Q: The target is an ArsR family transcriptional regulator from Actinomycetes.

Target sequence: MSAAPPRGPDAPWSDPDCPVARTLDLVGDRWSLLVVRDAMDGAASFTEFQRRTGIARNILTDRLRKLLSHGLLAQRTAPSGRRQEYVLTDAGRALFPVILTLRQWGERHAFAPGEAHSVLVDRHGDPVPDFTPVGTDGAPLSTDTTRVQKTGQA

Starting binder: NAFRKANRQFRQFVREARQEFRKDLQYVLKKYRKAGGKLTLADLRKLIRAARREFRRDMRFTREGHRRKMRRLRRAARNDDDDDD

Predicted structure:
Amino acid sequence: MSAAPPRGPDAPWSDPDCPVARTLDLVGDRWSLLVVRDAMDGAASFTEFQRRTGIARNILTDRLRKLLSHGLLAQRTAPSGRRQEYVLTDAGRALFPVILTLRQWGERHAFAPGEAHSVLVDRHGDPVPDFTPVGTDGAPLSTDTTRVQKTGQA
Amino acid sequence: NAFRKANRQFRQFVREARQEFRKDLQYVLKKYRKAGGKLTLADLRKLIRAARREFRRDMRFTREGHRRKMRRLRRAARNDDDDDD
């Protein structure tokens, strides 16, 4: 039978009830989010991804194929007509807050004081502000003020 | 050494980018000739400009990648005791 089952508890997810685990099943390898980041920065061809990431050819080929199959990238023909390009889909673009918070965590925790790093700026040239999650009442959220609530069916 | 390897790789990547640009131009010119007059000279110029933009992008990514690699190598050396003197 060629019909695919619905995505749900019976799909081959590592932890089907956990959205974090499902996300990592899609992009949790060493390279996927870096490819997505580079696509956000304007990389589109295989060569551009290879130059930016330094990923071995066979690994990059596999990773691009998986990002296509997961619906995070789509292929198109480059404007001159010969080359193929990989561009973000809506789902791929929706990873921007993930890339942003990953960047902001790295800026705080993975650089020595005074060590130079890149800066993400808005269209006015201003640094993008730190993301701070807030509750419906506007109060800051943290691990101390949240919990995972399981449904009756995990 | 690691600096010499990085520079050889950079030069190879520049050669590859130029080769891809040449292939793009060959493709565009072949398409124009096969069109039998159905493509205007303005169409041809537009496609050549697109190929030039793609080449400039290849070069930008190649230079950025090389600059990052050189920074990493200099940081690992700490005292510039590798061959950059």
């Amino acid at each position: 039978m060629s019909a695919a089952p619905p995505r749900g508890p019976d799909a081959p997810w590592s932890d089907p009830d956990c959205p974090v685990a499902r996300t990592l099943d899609l992009v949790g390898d060493r390279w996927s989010l870096l490819v997505v980041r580079d696509a956000m920065d304007g990389a589109a061809s295989f060569t551009e991804f290879q130059r930016r990431t330094g990923i071995a050819r066979n690994i990059l080929t596999d990773r691009l194929r998986k990002l296509l199959s997961h619906g995070l990238l789509a292929q198109r023909t480059a404007p001159s007509g010969r080359r193929q390009e990989y561009v973000l889909t809506d789902a791929g673009r929706a990873l921007f807050p993930v890339i942003l918070t990953l960047r902001q965590w790295g800026e705080r925790h993975a650089f020595a004081p005074g060590e130079a790093h890149s800066v993400l700026v808005d269209r006015h040239g201003d640094p993008v502000p730190d993301f701070t999650p807030v509750g419906t009442d506007g109060a800051p959220l943290s691990t101390d003020t949240t919990r995972v609530q399981k449904t009756g069916q995990a | 050494n690691a600096f010499r390897k990085a520079n050889r790789q950079f030069r190879q990547f520049v050669r590859e980018a130029r080769q891809e640009f040449r292939k793009d131009l060959q493709y565009v010119l072949k398409k124009y000739r096969k069109a039998g007059g159905k493509l205007t000279l303005a169409d041809l110029r537009k496609l050549i400009r697109a190929a030039r933009r793609e080449f400039r992008r290849d070069m930008r990514f190649t230079r950025e990648g090389h600059r990052r690699k050189m920074r990493r190598l200099r940081r690992a050396a700490r005292n510039d005791d590798d061959d950059d003197d």

A: Every structure and outcome here is a computed prediction, and none rests on a binding measurement.

Q: What does E54D/F61Y do to the binder?

A: Predicted binding is weaker, so the starting design remains the parent sequence. In binder helix 2, Glu54 hydrogen-bonds to the target's Ser80 and forms a salt bridge with Arg83. The shorter Asp merely rests against Arg83. Phe61 lies against target Ala43, Glu48 and Arg52, whereas Tyr keeps only Glu48. Either loss could be responsible.

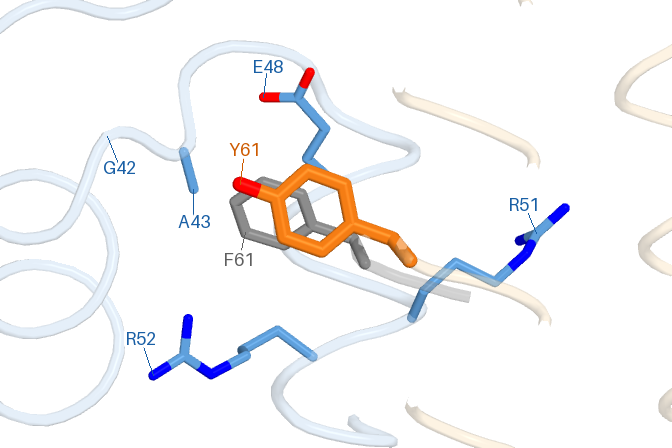
F61Y near target Glu48 and Arg52, with the old side chain gray, the new one orange and target residues blue. The close-ups each come from a single predicted structure, whose polar contacts are dashed; the text counts only contacts that most of the models share.

Q: How does E54P/R68K fare?

A: It is a poorer predicted binder and is dropped. Pro54 cannot hydrogen-bond to target Ser80 and may strain helix 2. Further along that helix, Lys68 loses arginine's hydrogen bond to the target's Arg52 backbone and sits near the similarly charged Arg37. New contacts from binder Asp58 and Arg60 apparently do not compensate.

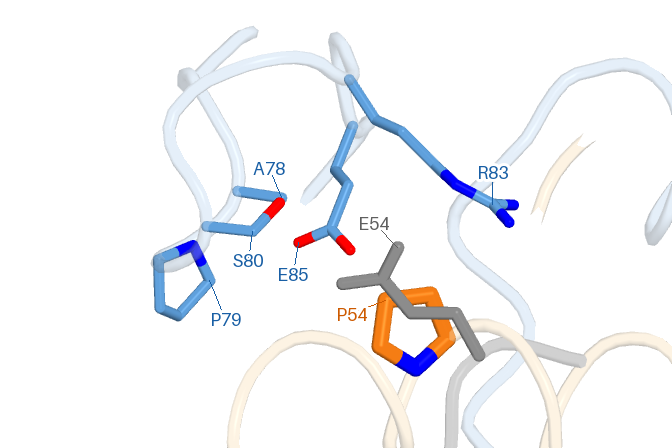
E54P beside target Ser80, Arg83 and Glu85.

Q: What about A51Y/T62A?

A: The pair is predicted to be very harmful, and no reliable complex emerges. Both positions are in helix 2. Ala51 only grazes target Ser80, where a tyrosine might not fit, and Ala62 lacks the hydroxyl with which threonine bonds to target Arg51. Both explanations are inferences from the parent sequence.

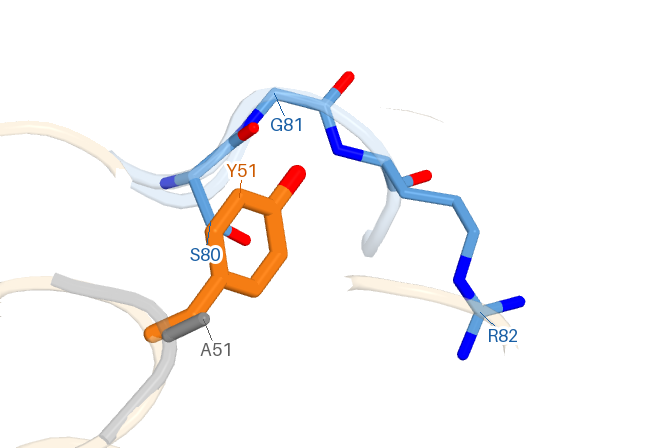
A51Y overlaid on the earlier pose, near target Ser80, Gly81 and Arg82.

Q: What happens with D80N/D81G?

A: This mutant is a better predicted binder and becomes the parent sequence. The binder positions lie at the end of helix 2 and in the following loop, and neither touches the target consistently, before or after. Two negative charges leave the acidic tail, but the contacts do not explain the gain.

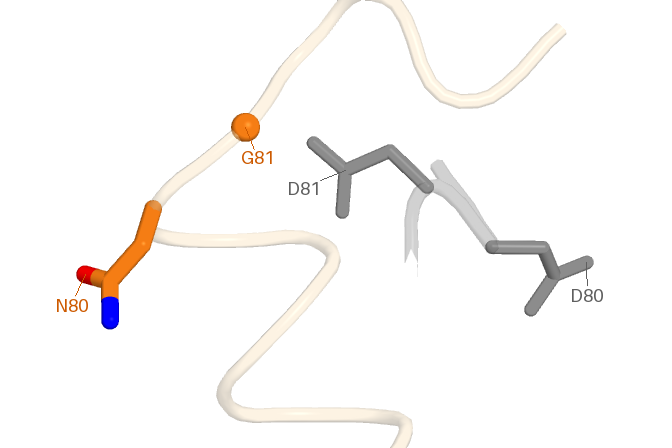
D80N/D81G with the old binder overlaid on the new pose, and no target residue near enough to draw.

Q: And D24S/G65L?

A: Predicted binding is weaker, and neither change is kept. Asp24, in helix 1, forms salt bridges with target Arg82 and Arg83, while Ser offers just a hydrogen bond to Arg82. In helix 2, Leu65 presses against target Arg51, which glycine only brushes. The added bulk or the shorter side chain at 24 could be the cost.

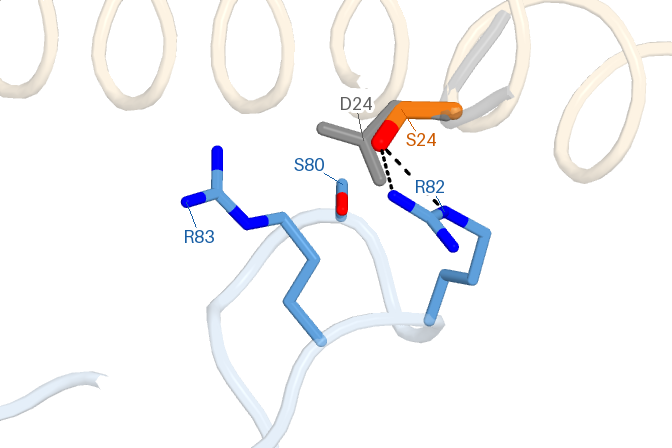
D24S near target Arg82 and Arg83, with the old binder overlaid on the new pose.

Q: What is the effect of V28N/A51Q?

A: It is a far poorer predicted binder, with no trustworthy placement on the target. Val28 in helix 1 and Ala51 in helix 2 both lightly touch target Ser80. Polar replacements may disturb how the helices meet around that loop, though this is conjecture.

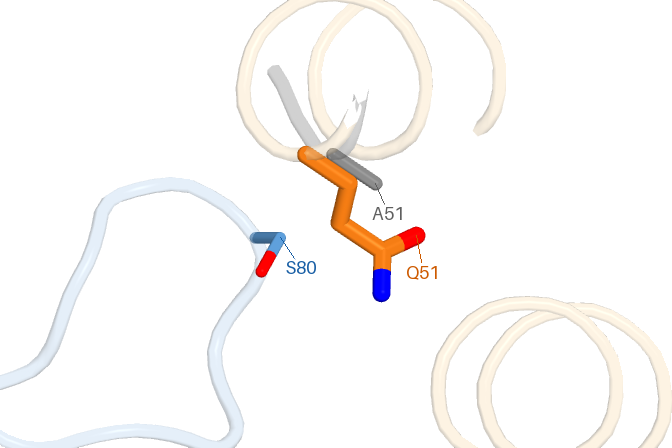
A51Q overlaid on the earlier pose, beside target Ser80.

Q: How about E20Q/K23Y?

A: Predicted binding is much weaker, and the arrangement of the complex is uncertain. In the parent sequence, both helix 1 residues hold target Arg82: Glu20 through a salt bridge and a backbone hydrogen bond, Lys23 by lying alongside it. Gln removes the charge and Tyr adds a rigid ring, so either could loosen that grip.

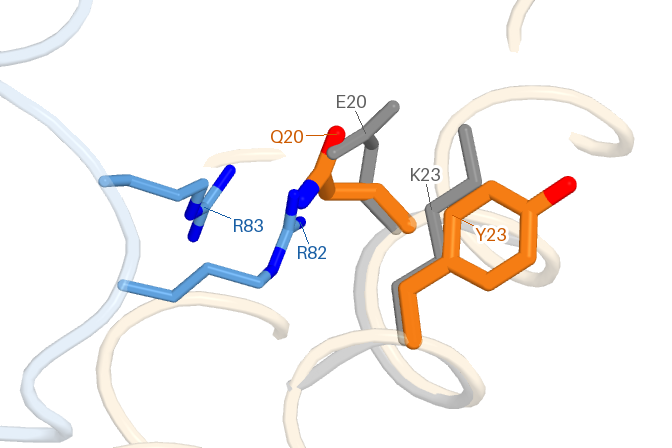
E20Q/K23Y overlaid on the earlier pose, near target Arg82 and Arg83.

Q: What does D24N/F55Y do?

A: It is predicted to be harmless but no improvement, so the parent sequence stays. Asn24 gives up the salt bridges, yet hydrogen-bonds to target Arg82 and rests against Arg83. In helix 2, Tyr55 loses phenylalanine's faint contact with that same Arg83. The charge at 24 seems dispensable.

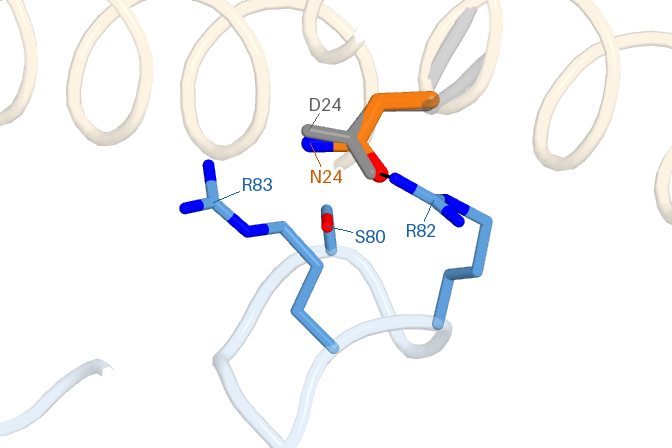
D24N near target Arg82 and Arg83, with the old binder overlaid on the new pose.

Q: What comes of V28H/E54S?

A: These changes are predicted to be strongly harmful, leaving no dependable binding position. Both sit by target Ser80. His28 is bulkier than valine, and Ser54 is probably too short to reproduce glutamate's hydrogen bonds to that residue.

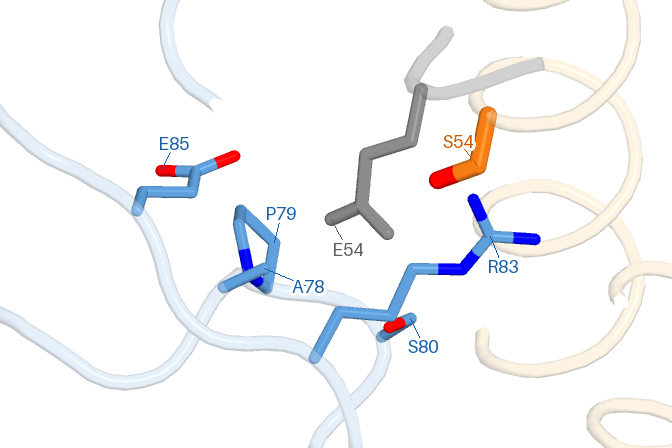
E54S beside target Pro79, Ser80 and Arg83.

Q: And E54G/E64M?

A: Predicted binding is far weaker. Gly54 loses the hydrogen bonds to target Ser80, scarcely reaches Arg83 and may make helix 2 less stable. In the same helix, Met64 trades glutamate's salt bridge with target Arg52 for a glancing touch. Position 54 is suspect, given its earlier mutants, but is not isolated here.

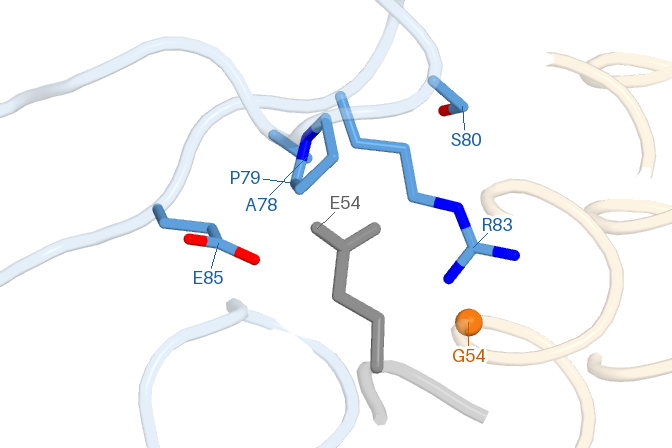
E54G beside target Ser80, Arg83 and Glu85.

Q: What does F61S do?

A: Predicted binding is stronger, and this becomes the parent sequence. Phe61 lies across target Gly42, Ala43, Glu48 and Arg52. Serine stays against Glu48 and Arg52 and now hydrogen-bonds to both, so a small hydroxyl side chain seems to suit this charged patch better than a ring. Binder Arg68 also gains a salt bridge with target Asp38 and contact with Arg52, and binder Val28 settles against target Ser80.

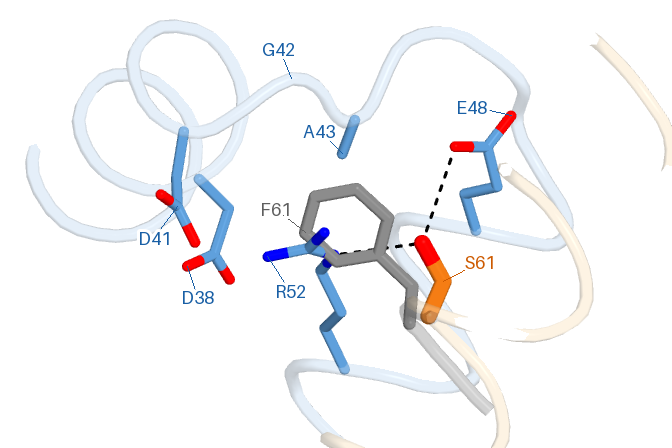
F61S among target Gly42, Ala43, Glu48 and Arg52.

Q: How does Y27P fare?

A: Proline is predicted to be very harmful, and the binder has no convincing position on the target. Tyr27 covers target Gly81 and Arg82 and hydrogen-bonds to the Gly81 backbone. Proline removes that ring and probably kinks helix 1.

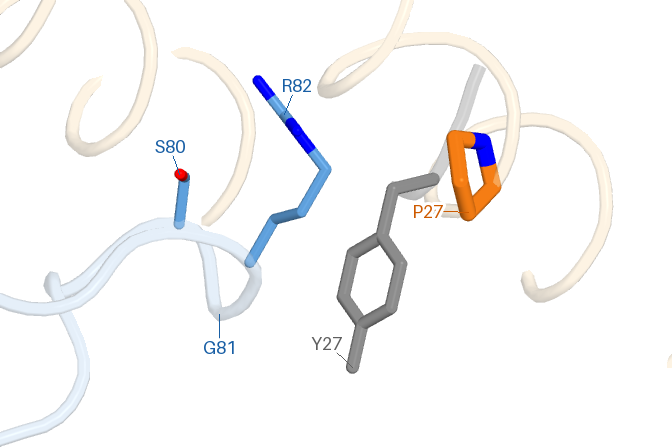
Y27P overlaid on the earlier pose, near target Gly81 and Arg82.

Q: And Y27F?

A: Predicted binding is about the same, so Tyr stays. Phe27 loses the hydrogen bond but still covers target Gly81 and Arg82, suggesting that the ring matters more than the hydroxyl.

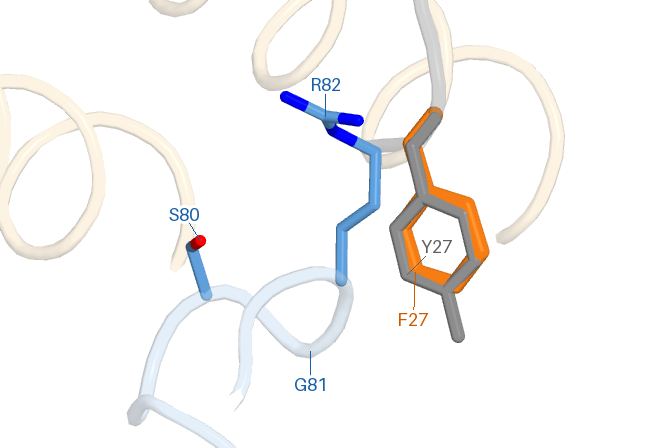
Y27F beside target Ser80, Gly81 and Arg82.

Q: What about Y27W/R68Q?

A: This is a poorer predicted binder. Trp27 preserves the contact with target Gly81 and Arg82, without the hydrogen bond. Gln68 loses the salt bridge to target Asp38 and the bond to the Arg52 backbone, despite which binder Asp58 and Arg75 gain hydrogen bonds elsewhere. Losing Arg68 is the likelier cause, although tryptophan's size may contribute.

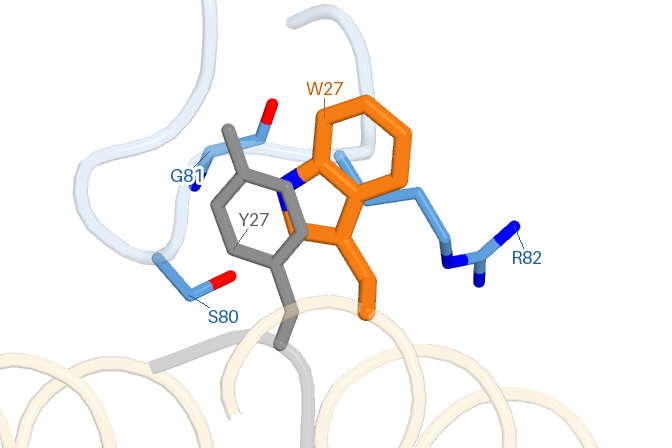
Y27W beside target Ser80, Gly81 and Arg82.

Q: What happens with E54S/R68I?

A: The combination is predicted to be harmful. Ser54 rests against target Arg83 without bonding to Ser80, and Ile68 hardly meets target Arg52 and has no charge for Asp38. Binder Ser61 also loses its hydrogen bond to target Glu48. Polar links thus disappear at separate points along helix 2.

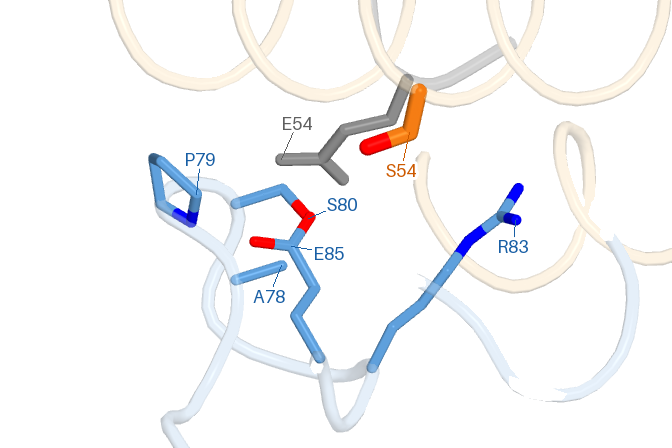
E54S near target Ser80, Arg83 and Glu85.

Q: What does D24N do alone?

A: It is predicted to be harmless, with no gain, so Asp stays. A hydrogen bond to target Arg82 replaces the salt bridges to Arg82 and Arg83. Binder Glu20 loses its backbone hydrogen bond to target Arg82, and Val28 its contact with target Ser80, at no evident cost. A neutral amide appears sufficient at 24.

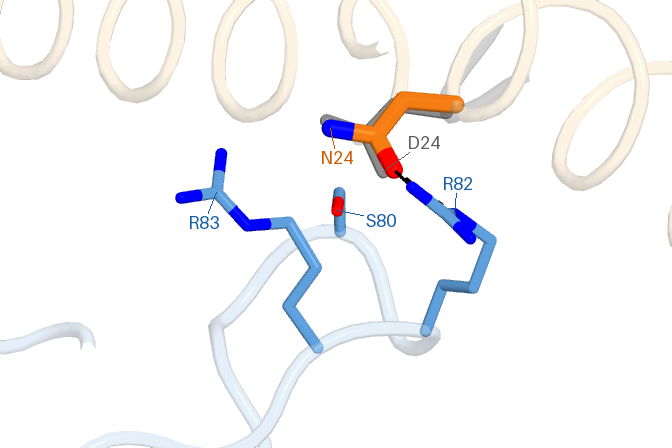
D24N beside target Ser80, Arg82 and Arg83.

Q: How about F13Y/R57E?

A: The mutant is a much poorer predicted binder. In helix 1, Tyr13 keeps phenylalanine's contacts with target Arg51. In helix 2, however, Arg57 forms salt bridges with target Glu48 and Glu85, and Glu57 replaces these with a negative charge facing Glu48. Binder Ser61 loses its bond to that glutamate too. The charge reversal is the probable cause.

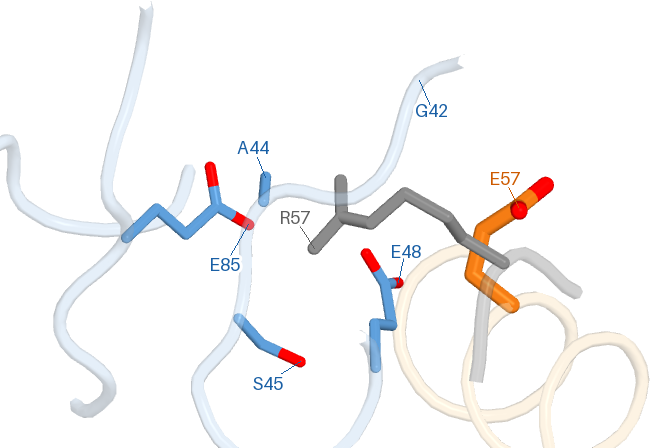
R57E near target Ser45, Glu48 and Glu85.

Q: And F13Q/E64I?

A: Together they are predicted to be helpful, and both enter the parent sequence. Gln13 still lies against target Arg51 but loses the backbone hydrogen bond. Glu64 by now only skims target Arg52, whereas Ile64 sits against it. Binder Arg60 gains a salt bridge and a backbone hydrogen bond with target Asp41, perhaps because a nearby negative charge is gone. Neither change can be credited alone.

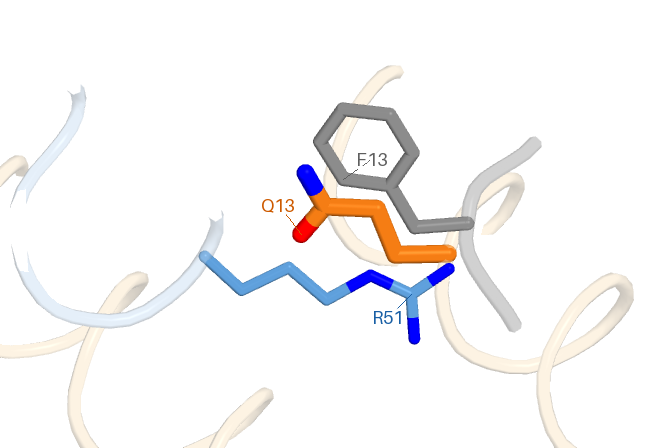
F13Q beside target Arg51.

Q: What is the effect of A51S/E54K?

A: Predicted binding is far weaker, and the mutant is dropped. Ser51 grazes target Ser80 much as alanine does. Lys54 loses the hydrogen bonds to Ser80 and brings a positive charge up to target Arg83, plausibly unsettling the fit along that loop. Binder Glu20, Tyr27 and Ala50 all lose contacts there as well.

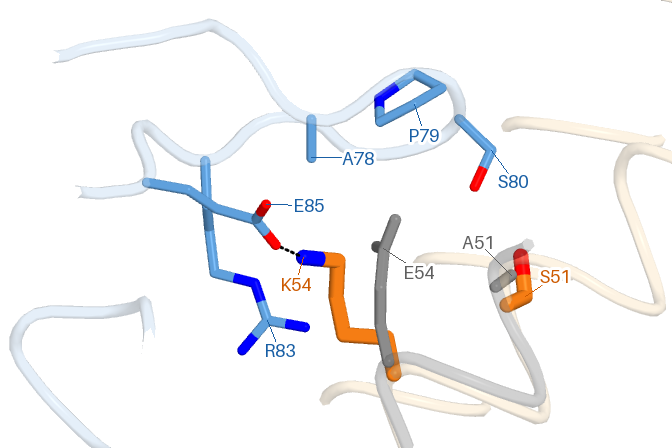
A51S/E54K near target Pro79, Ser80 and Arg83.

Q: Which design is best overall?

A: The one carrying F13Q/F61S/E64I/D80N/D81G. It is a far better predicted binder than the start, and its interface is modelled with confidence.

Final binder: NAFRKANRQFRQQVREARQEFRKDLQYVLKKYRKAGGKLTLADLRKLIRAARREFRRDMRSTRIGHRRKMRRLRRAARNNGDDDD

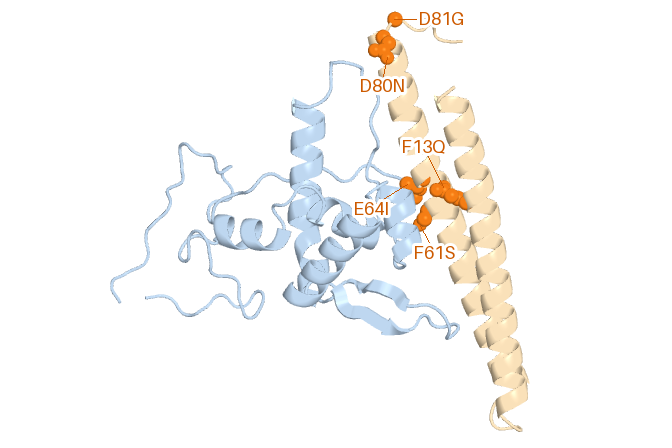
The whole final complex, with the target pale blue, the binder pale orange and side chains that differ from the start as orange spheres.

Q: What does this target want from a binder?

A: The predictions favor a hold on two regions. At the target loop from Pro79 to Arg83, they favor binder Glu54 bonding to Ser80, Glu20 and Lys23 meeting Arg82, and an aromatic ring at 27, either Tyr or Phe. Position 24 accepts Asp or Asn. Every mutant replacing Glu54, Val28 or Ala51 is a poorer predicted binder, though each includes a second change.

On the target surface from Asp38 to Arg52, they favor arginines at binder positions 57, 60 and 68, facing the target's Glu48, Asp41 and Asp38 respectively. Position 61 suits a small hydrogen-bonding serine, the only improvement traced to a single change. Ile64 against target Arg52 and Gln13 against Arg51 are favored as a pair, while binder Glu16 and Thr62 also engage that Arg51. Away from the interface, Asn80 and Gly81 are favored together in the binder's tail.

The predictions argue against proline at 27, an aromatic ring at 61, and, less certainly because those changes come in pairs, losing Arg68 or reversing the charge at 54 or 57.